Substitutions in a nanobody against a Bacillota chemotaxis protein

The target, a chemotaxis protein from Bacillota: MKMDFSKDELAMVYQYAAGTKDDTLAGLKEIVPVIRDRQTREIVESTIRKLDAIPEPECRRFIADTKQHFIQKRDNSIRRRLAEARAQTRTQKPQTKRKQPDRERS

The starting nanobody (VHH): EVQLVESGGGLVQPGRSLTLSCAASGFVPFIIEMGWYRQAPGKQRELVAAIVAGRTFYADSVKGRFTISRDNAKNSIYLQMNSLRPEDTALYYCAAEVILGGDKTYWGQGTQVTVSS

In silico complex, binder last:
């Protein structure tokens, strides 16, 4: 098994990220009993094992970096989707409001 | 799997308020984003509001009038819709985004909001 985290495992680190290794592991361990799907449970258990293998302070740095990366991706995606909605609204209605005044008298 | 159940739509007069609700079940621990979309007749579905880790985002057309919120105990989000306008008329969908085996978005069936005199 490679020490690299899969995309799904990184998502679990992001979702349960806390300020320390121990707090993050506690959150992940707490949800294991409520997971019904075997494949999903195995992903979370693998995430726990891989995080546990990283010593502090390296682990908390890894958790923080993972969290920041996902937040940035998520925010960019949301802003993109909001910009698409705004562009659609503009094409459906007259859009002279922001444009500089007509040259006729300005 | 994530299942989403919307409620709270209806017919209201301009200037009135409605609260939409969406309850999530299934892979709730893996939901990383929830939000509200709407689709008016003849238009594409558009993002109205989203909530991610306590941070909220709004379309310009609803900013200051709509508020998204989350109740973690009930695995639910809400959309408080104030000062409703005829142009808010649409089918409103709850959406949840899950990262598991790739990005996947789950959709509710939608709840109709109609704003008319």
């Amino acid at each position: 098994m490679k020490m690299d985290f899969s995309k799904d495992e990184l998502a679990m680190v992001y979702q349960y990220a806390a300020g320390t290794k121990d707090d993050t592991l506690a959150g992940l361990k707490e949800i294991v009993p409520v997971i019904r799907d075997r494949q999903t449970r195995e992903i979370v258990e693998s995430t726990i094992r891989k995080l546990d293998a990283i010593p502090e302070p390296e682990c908390r740095r890894f958790i923080a970096d993972t969290k920041q990366h996902f937040i940035q991706k998520r925010d960019n995606s949301i802003r993109r989707r909001l910009a698409e909605a705004r562009a659609q609204t503009r094409t459906q209605k007259p859009q002279t409001k922001r444009k500089q005044p007509d040259r006729e008298r300005s | 799997e994530v299942q989403l159940v919307e409620s709270g739509g209806g017919l209201v007069q301009p200037g009135r308020s409605l609260t939409l609700s969406c309850a999530a079940s299934g892979f709730v621990p893996f939901i990383i984003e929830m939000g509200w979309y709407r689709q008016a007749p003849g238009k594409q579905r558009e993002l109205v509001a989203a909530i991610v880790a306590g941070r909220t985002f709004y379309a310009d057309s609803v900013k200051g009038r709509f508020t998204i919120s989350r109740d973690n105990a009930k695995n639910s989000i809400y959309l408080q819709m104030n000062s409703l306008r005829p142009e808010d008329t649409a089918l409103y969908y709850c959406a949840a985004e899950v990262i598991l085996g790739g990005d996947k978005t789950y959709w509710g069936q939608g709840t109709q909001v109609t704003v008319s005199s």

The site is mostly helical. On one side, target Met12, Ile31, Ile35 and Ile43 form a hydrophobic patch near Asp8 and Gln15, approached by the binder's CDR1 and CDR3. On the other, a target helix presents Arg74, Asp75, Ile78, Arg81, Leu82 and Arg86 to the CDRs and framework. Numbering is sequential along each chain and follows no antibody scheme.

All structures and binding effects here are computed predictions, with nothing measured at the bench. Each step modifies the baseline, meaning the best design so far.

1. p.Leu100Ile/p.Gly101Leu, in CDR3, ranks higher and becomes the baseline. Leu100 lies against target Asp8, whereas Ile100 also reaches Met12 and Ile43. Leu101 keeps the glycine's backbone hydrogen bond to target Asp8 and adds packing against Gln39 and Ile43. Better coverage of the hydrophobic patch probably explains the gain, though neither substitution can be credited alone.

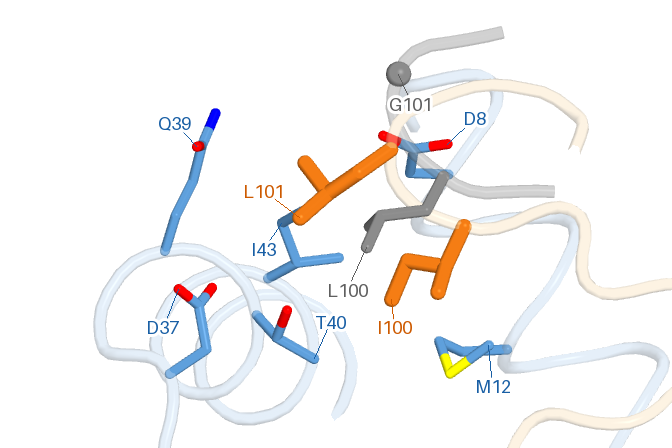
p.Leu100Ile/p.Gly101Leu, with old side chains gray, new ones orange, and target residues including Asp8, Met12, Gln39 and Ile43 blue. These views use one predicted model apiece and draw its polar contacts as dashes; some don't hold up in repeat predictions, and the text doesn't count them.

2. p.Ile32Leu/p.Gly102Leu, in CDR1 and CDR3, is predicted to impair binding and is dropped. Leu32 meets target Tyr14 and Arg74 just as isoleucine does, while position 102 goes from grazing target Asp8 to having no stable partner. These contacts do not explain the loss.

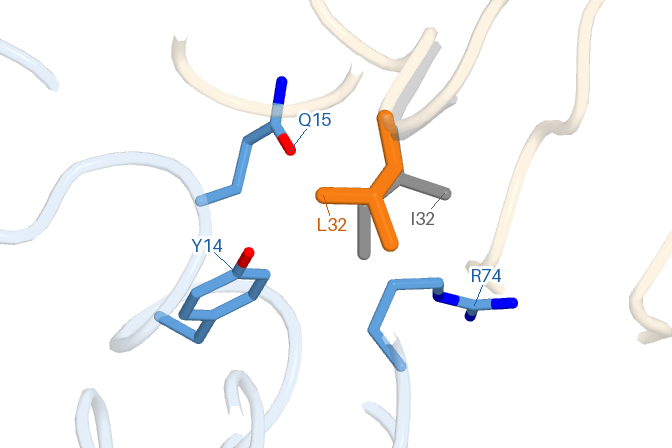
p.Ile32Leu beside target Tyr14, Gln15 and Arg74.

3. With p.Ile100Arg, the modelled interaction gets much weaker, so Ile100 stays. Arginine forms a salt bridge to target Asp37 and hydrogen bonds to Gln39 and Thr40, and binder Asp103 pairs with target Lys7. However, the packing against target Asp8, Met12 and Ile43 disappears, and polar bonds apparently cannot replace it.

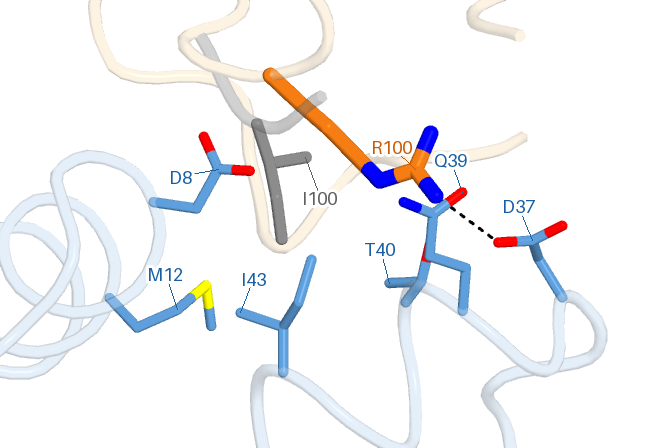
p.Ile100Arg among target Met12, Asp37, Gln39, Thr40 and Ile43.

4. Predicted binding is improved by p.Ile32Val/p.Asp103Glu, and both carry forward. The smaller Val32 stays against target Tyr14 but exchanges Arg74 for Gln15. In CDR3, Asp103 has no steady partner, while the longer Glu103 makes a salt bridge to target Arg74. This step alone cannot separate their contributions.

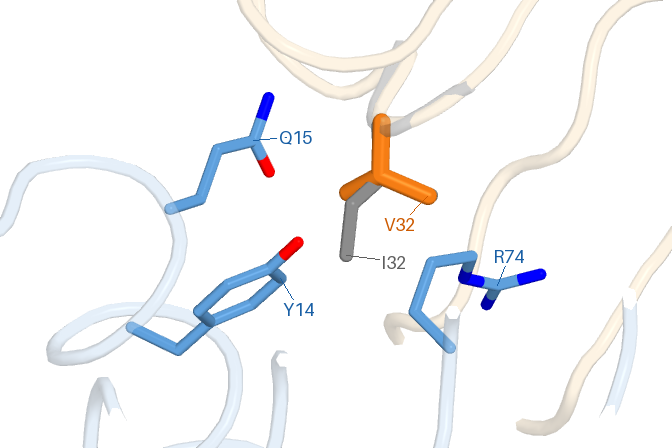
p.Ile32Val with target Tyr14, Gln15 and Arg74.

5. The reversal p.Glu103Asp leaves predicted binding about unchanged, and the baseline keeps Glu103. The salt bridge moves from target Arg74 to Lys7. Since either acid serves, Val32 is the likelier source of the previous gain.

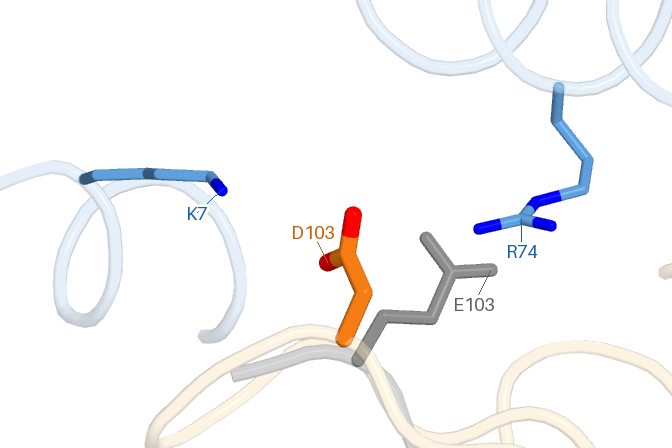
p.Glu103Asp with target Lys7 and Arg74.

6. p.Ile100Asn/p.Gly102Asn ranks far lower and is discarded. Asn100 only brushes target Asp8, Ala11 and Thr40, giving up Met12 and Ile43, and Asn102 finds no lasting contact. CDR1 loosens too: Pro29 loses its backbone hydrogen bond to target Tyr16, and Phe30 leaves target Ile31 and Ile35. This fits a need for a nonpolar residue at 100, although replacing Gly102 may contribute.

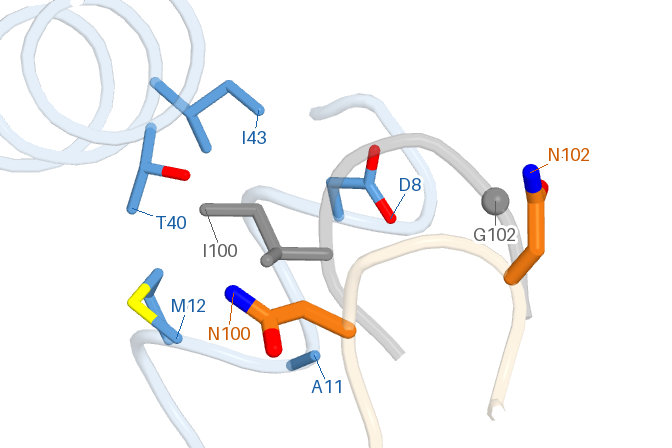
p.Ile100Asn/p.Gly102Asn near target Asp8, Ala11, Met12, Thr40 and Ile43.

7. With p.Glu97Thr, in CDR3, the modelled interaction gets stronger, giving a new baseline. Glu97, paired with target Arg74 in the starting design, by now bridges to Arg81; threonine merely skims Arg74. The contacts offer no clear reason for the gain. Possibly this acid is redundant, since binder Glu33 already engages both arginines.

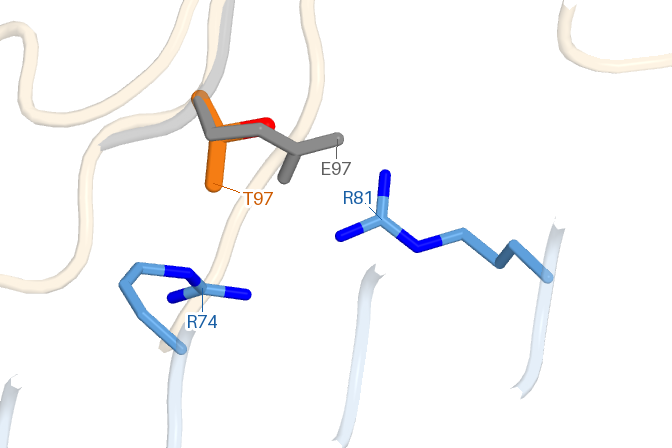
p.Glu97Thr beside target Arg74 and Arg81.

8. Predicted binding is sharply reduced by p.Glu33Tyr/p.Ala59Phe, and neither is kept. Glu33, in CDR1, forms salt bridges with target Arg74 and Arg81 and rests on Ile78, whereas tyrosine hardly engages the arginines. In CDR2, Phe59 extends alanine's faint contact with target Leu82 into packing on Leu82, Ala85 and Arg86. The lost charge pairing probably outweighs that added surface.

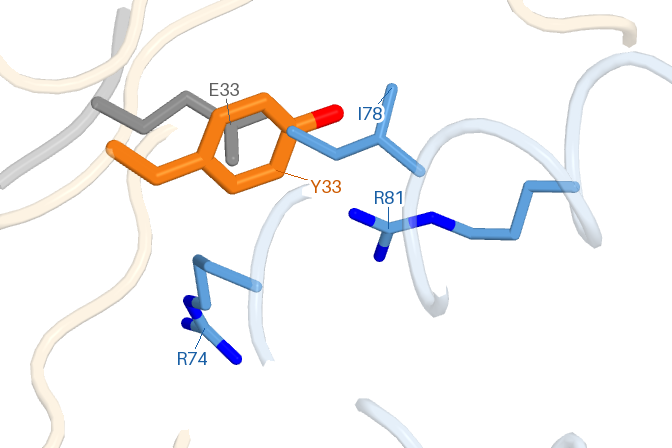
p.Glu33Tyr facing target Arg74, Ile78 and Arg81.

9. p.Glu33Asp ranks lower, leaving Glu33 in place. Aspartate keeps the salt bridge to target Arg74 but loses Arg81 and Ile78. Binder Val52 picks up target Ile78, while binder Glu46 and Ile99 part from target Ala85 and Tyr14, respectively. With charge preserved, the result suggests that glutamate's extra methylene matters for reach.

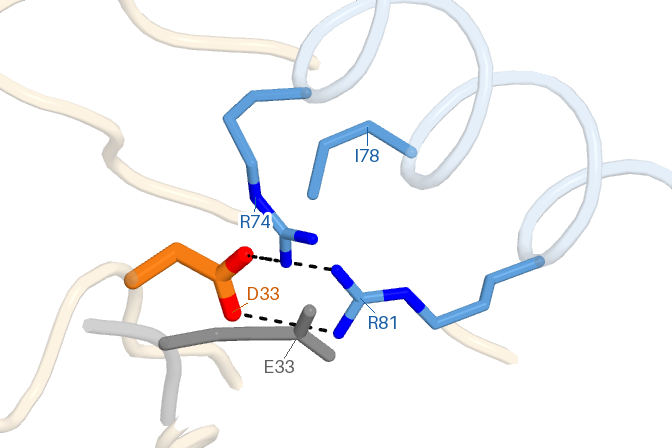
p.Glu33Asp facing target Arg74, Ile78 and Arg81.

10. p.Ile100Phe is predicted to impair binding and is not adopted. The ring retains isoleucine's contacts with target Asp8, Met12 and Ile43 and adds Thr40, but neighbouring binder Leu101 loses target Ile43. The penalty is milder than with arginine, suggesting that hydrophobicity suits this position while a ring crowds the loop.

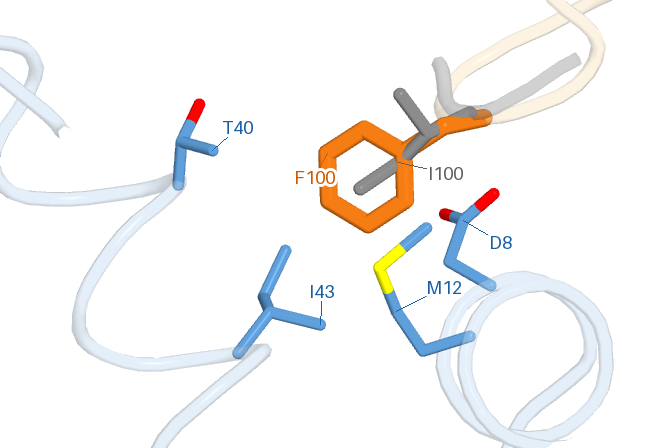
p.Ile100Phe among target Asp8, Met12, Thr40 and Ile43.

11. p.Ile31Gln/p.Leu101Gln makes the modelled interaction far weaker, and the baseline stands. Binder Gln31 still bonds through its backbone to target Gln15, and adds packing on Tyr14 and Gln15 and a hydrogen bond to the Ala17 backbone. Gln101 stays against target Gln39 and Ile43 but loses the backbone bond to Asp8. The pose shifts: binder Pro29 loses its bonds to target Gln15 and Tyr16, and binder Phe30 trades target Met12 for Tyr16. The new contacts seem to come at the expense of CDR1's original seating.

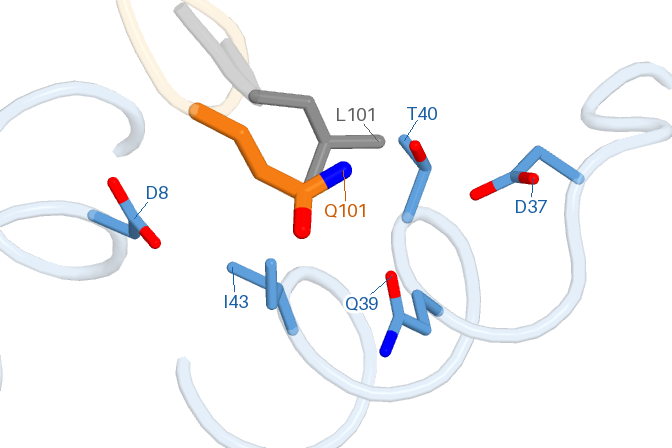
p.Leu101Gln near target Asp8, Gln39 and Ile43.

12. p.Pro29Thr/p.Ile99Lys, in CDR1 and CDR3, ranks much lower and is set aside. Thr29 reproduces proline's contacts with target Gln15, Tyr16 and Ile31. Ile99 sits against target Ala11, Tyr14 and Phe70, of which lysine keeps only Phe70. A charge in this nonpolar spot is a plausible cause, though losing proline's rigidity could also matter.

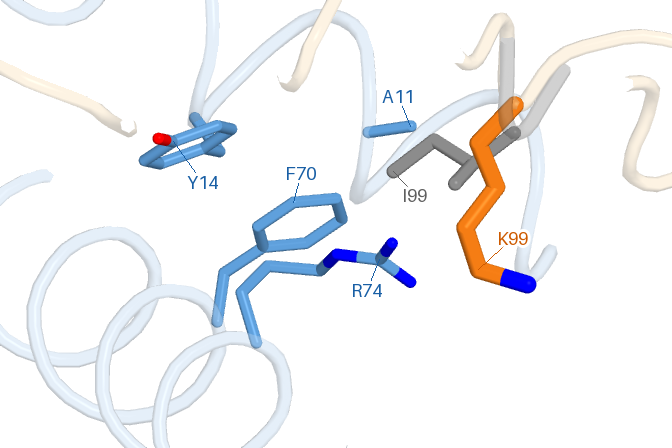
p.Ile99Lys with target Ala11, Tyr14, Phe70 and Arg74.

13. Predicted binding is greatly reduced by p.Ile99Trp, so isoleucine remains. Tryptophan holds target Ala11 and Phe70 but contacts Arg74 in place of Tyr14. Binder Val32 also loses target Tyr14, and binder Glu46 loses target Ala85. Hydrophobicity alone appears insufficient, with the indole probably too bulky to fit as isoleucine does.

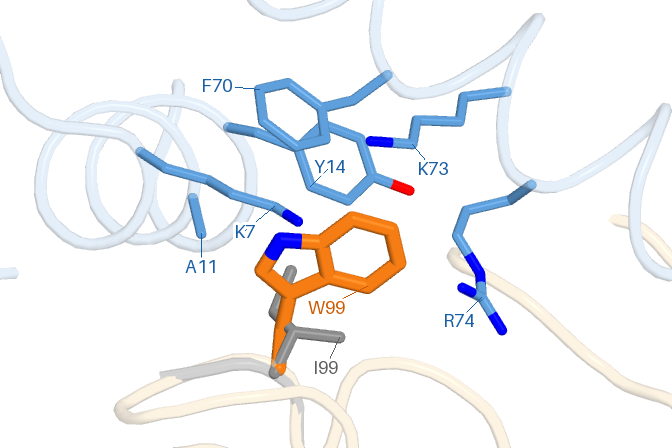
p.Ile99Trp amid target residues including Ala11, Tyr14, Phe70 and Arg74.

14. p.Phe27Ser/p.Phe30Trp, in CDR1, is predicted to impair binding severely and is rejected. Serine gives up Phe27's marginal contact with target Asp37 and Thr40. Trp30 meets the same target residues as phenylalanine (Met12, Ile31, Ile35, Thr40 and Val44), yet binder Pro29 comes off target Ile31 and binder Val32 off target Gln15. The larger ring may displace the loop, or Phe27 may support its shape.

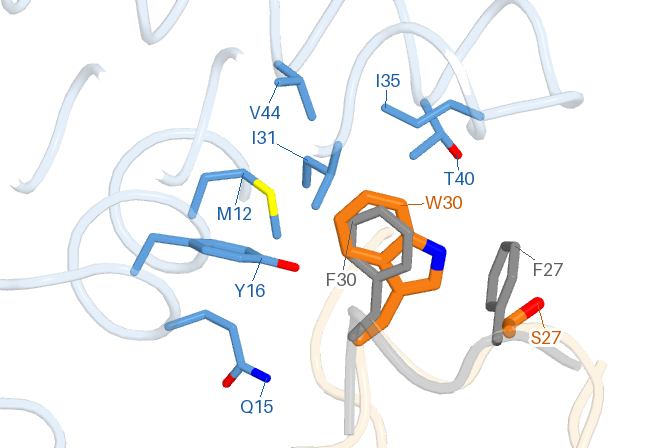
p.Phe27Ser/p.Phe30Trp with target residues including Met12, Ile31, Ile35, Thr40 and Val44.

15. With p.Glu33Asp/p.Tyr58Ile, the modelled interaction gets weaker, and the baseline is retained. Asp33 again keeps target Arg74 while losing Arg81 and Ile78. Position 58, in CDR2, only grazes target Leu82 with either residue. Binder Val52 and Phe57 gain target Ile78 and Arg79, respectively, but the result resembles step 9, so the shorter acid could account for it.

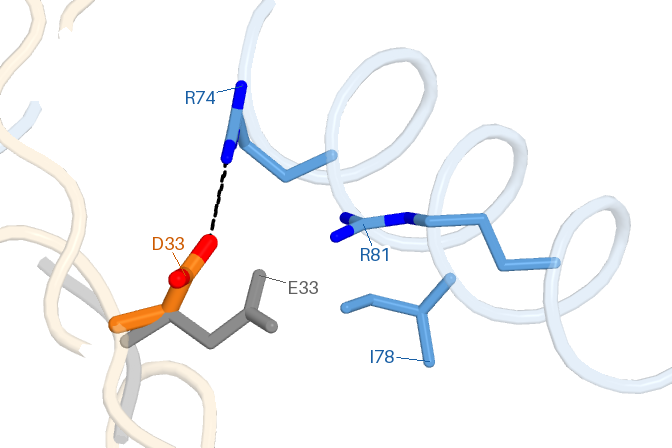
p.Glu33Asp alongside target Arg74, Ile78 and Arg81.

16. p.Ala50Phe, in CDR2, ranks lower and is left out. Both residues rest against target Ile78, but with phenylalanine present, binder Glu33 loses its own contact there. The ring gains no new partner and seems to crowd a useful neighbour.

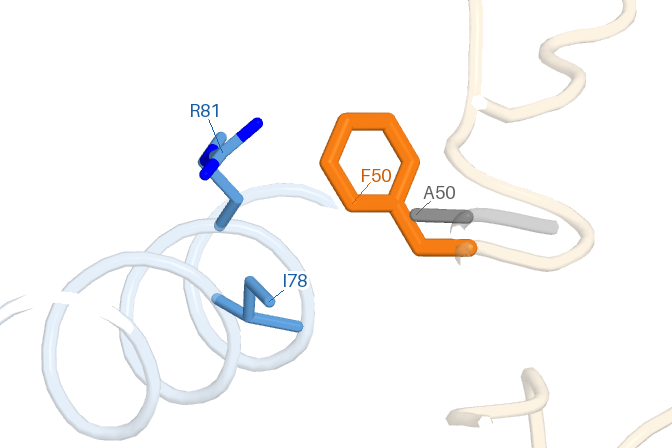
p.Ala50Phe beside target Ile78 and Arg81.

The best design is the baseline from step 7, carrying p.Ile32Val/p.Glu97Thr/p.Leu100Ile/p.Gly101Leu/p.Asp103Glu. It ranks far higher than the start, and its interface is predicted with confidence.

Its sequence: EVQLVESGGGLVQPGRSLTLSCAASGFVPFIVEMGWYRQAPGKQRELVAAIVAGRTFYADSVKGRFTISRDNAKNSIYLQMNSLRPEDTALYYCAATVIILGEKTYWGQGTQVTVSS

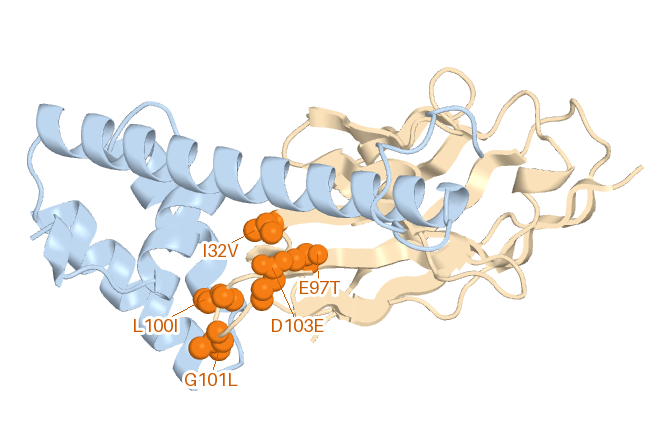
The whole final complex, with the target pale blue, the binder pale orange and side chains that differ from the start as orange spheres.

On the target's hydrophobic side, the predictions favor medium-sized aliphatic residues in CDR3: Ile99 against target Ala11, Tyr14 and Phe70, Ile100 against target Met12 and Ile43, and Leu101 against target Gln39 and Ile43. In CDR1 they favor a compact Val32, Phe30 in the hydrophobic patch, and the backbone hydrogen bonds from binder Pro29 and Ile31 to the target's Gln15 and Tyr16 segment.

Along the charged helix, they favor binder Glu33, long enough to span target Arg74 and Arg81, with a small Ala50 nearby. Binder position 103 accepts either acid, and 97 does better with threonine than glutamate. Binder Tyr37, Leu47, Arg55, Phe57 and Asp60 also line this helix, but no step tests them.

The predictions disfavor large aromatics at binder positions 50, 99 and 100, and shortening the acid at 33. Designs with polar or charged residues at 99 to 101 also rank far lower, although only Arg100 is tested alone. In these models, a new salt bridge or hydrogen bond is a poor trade when it costs the existing hydrophobic packing.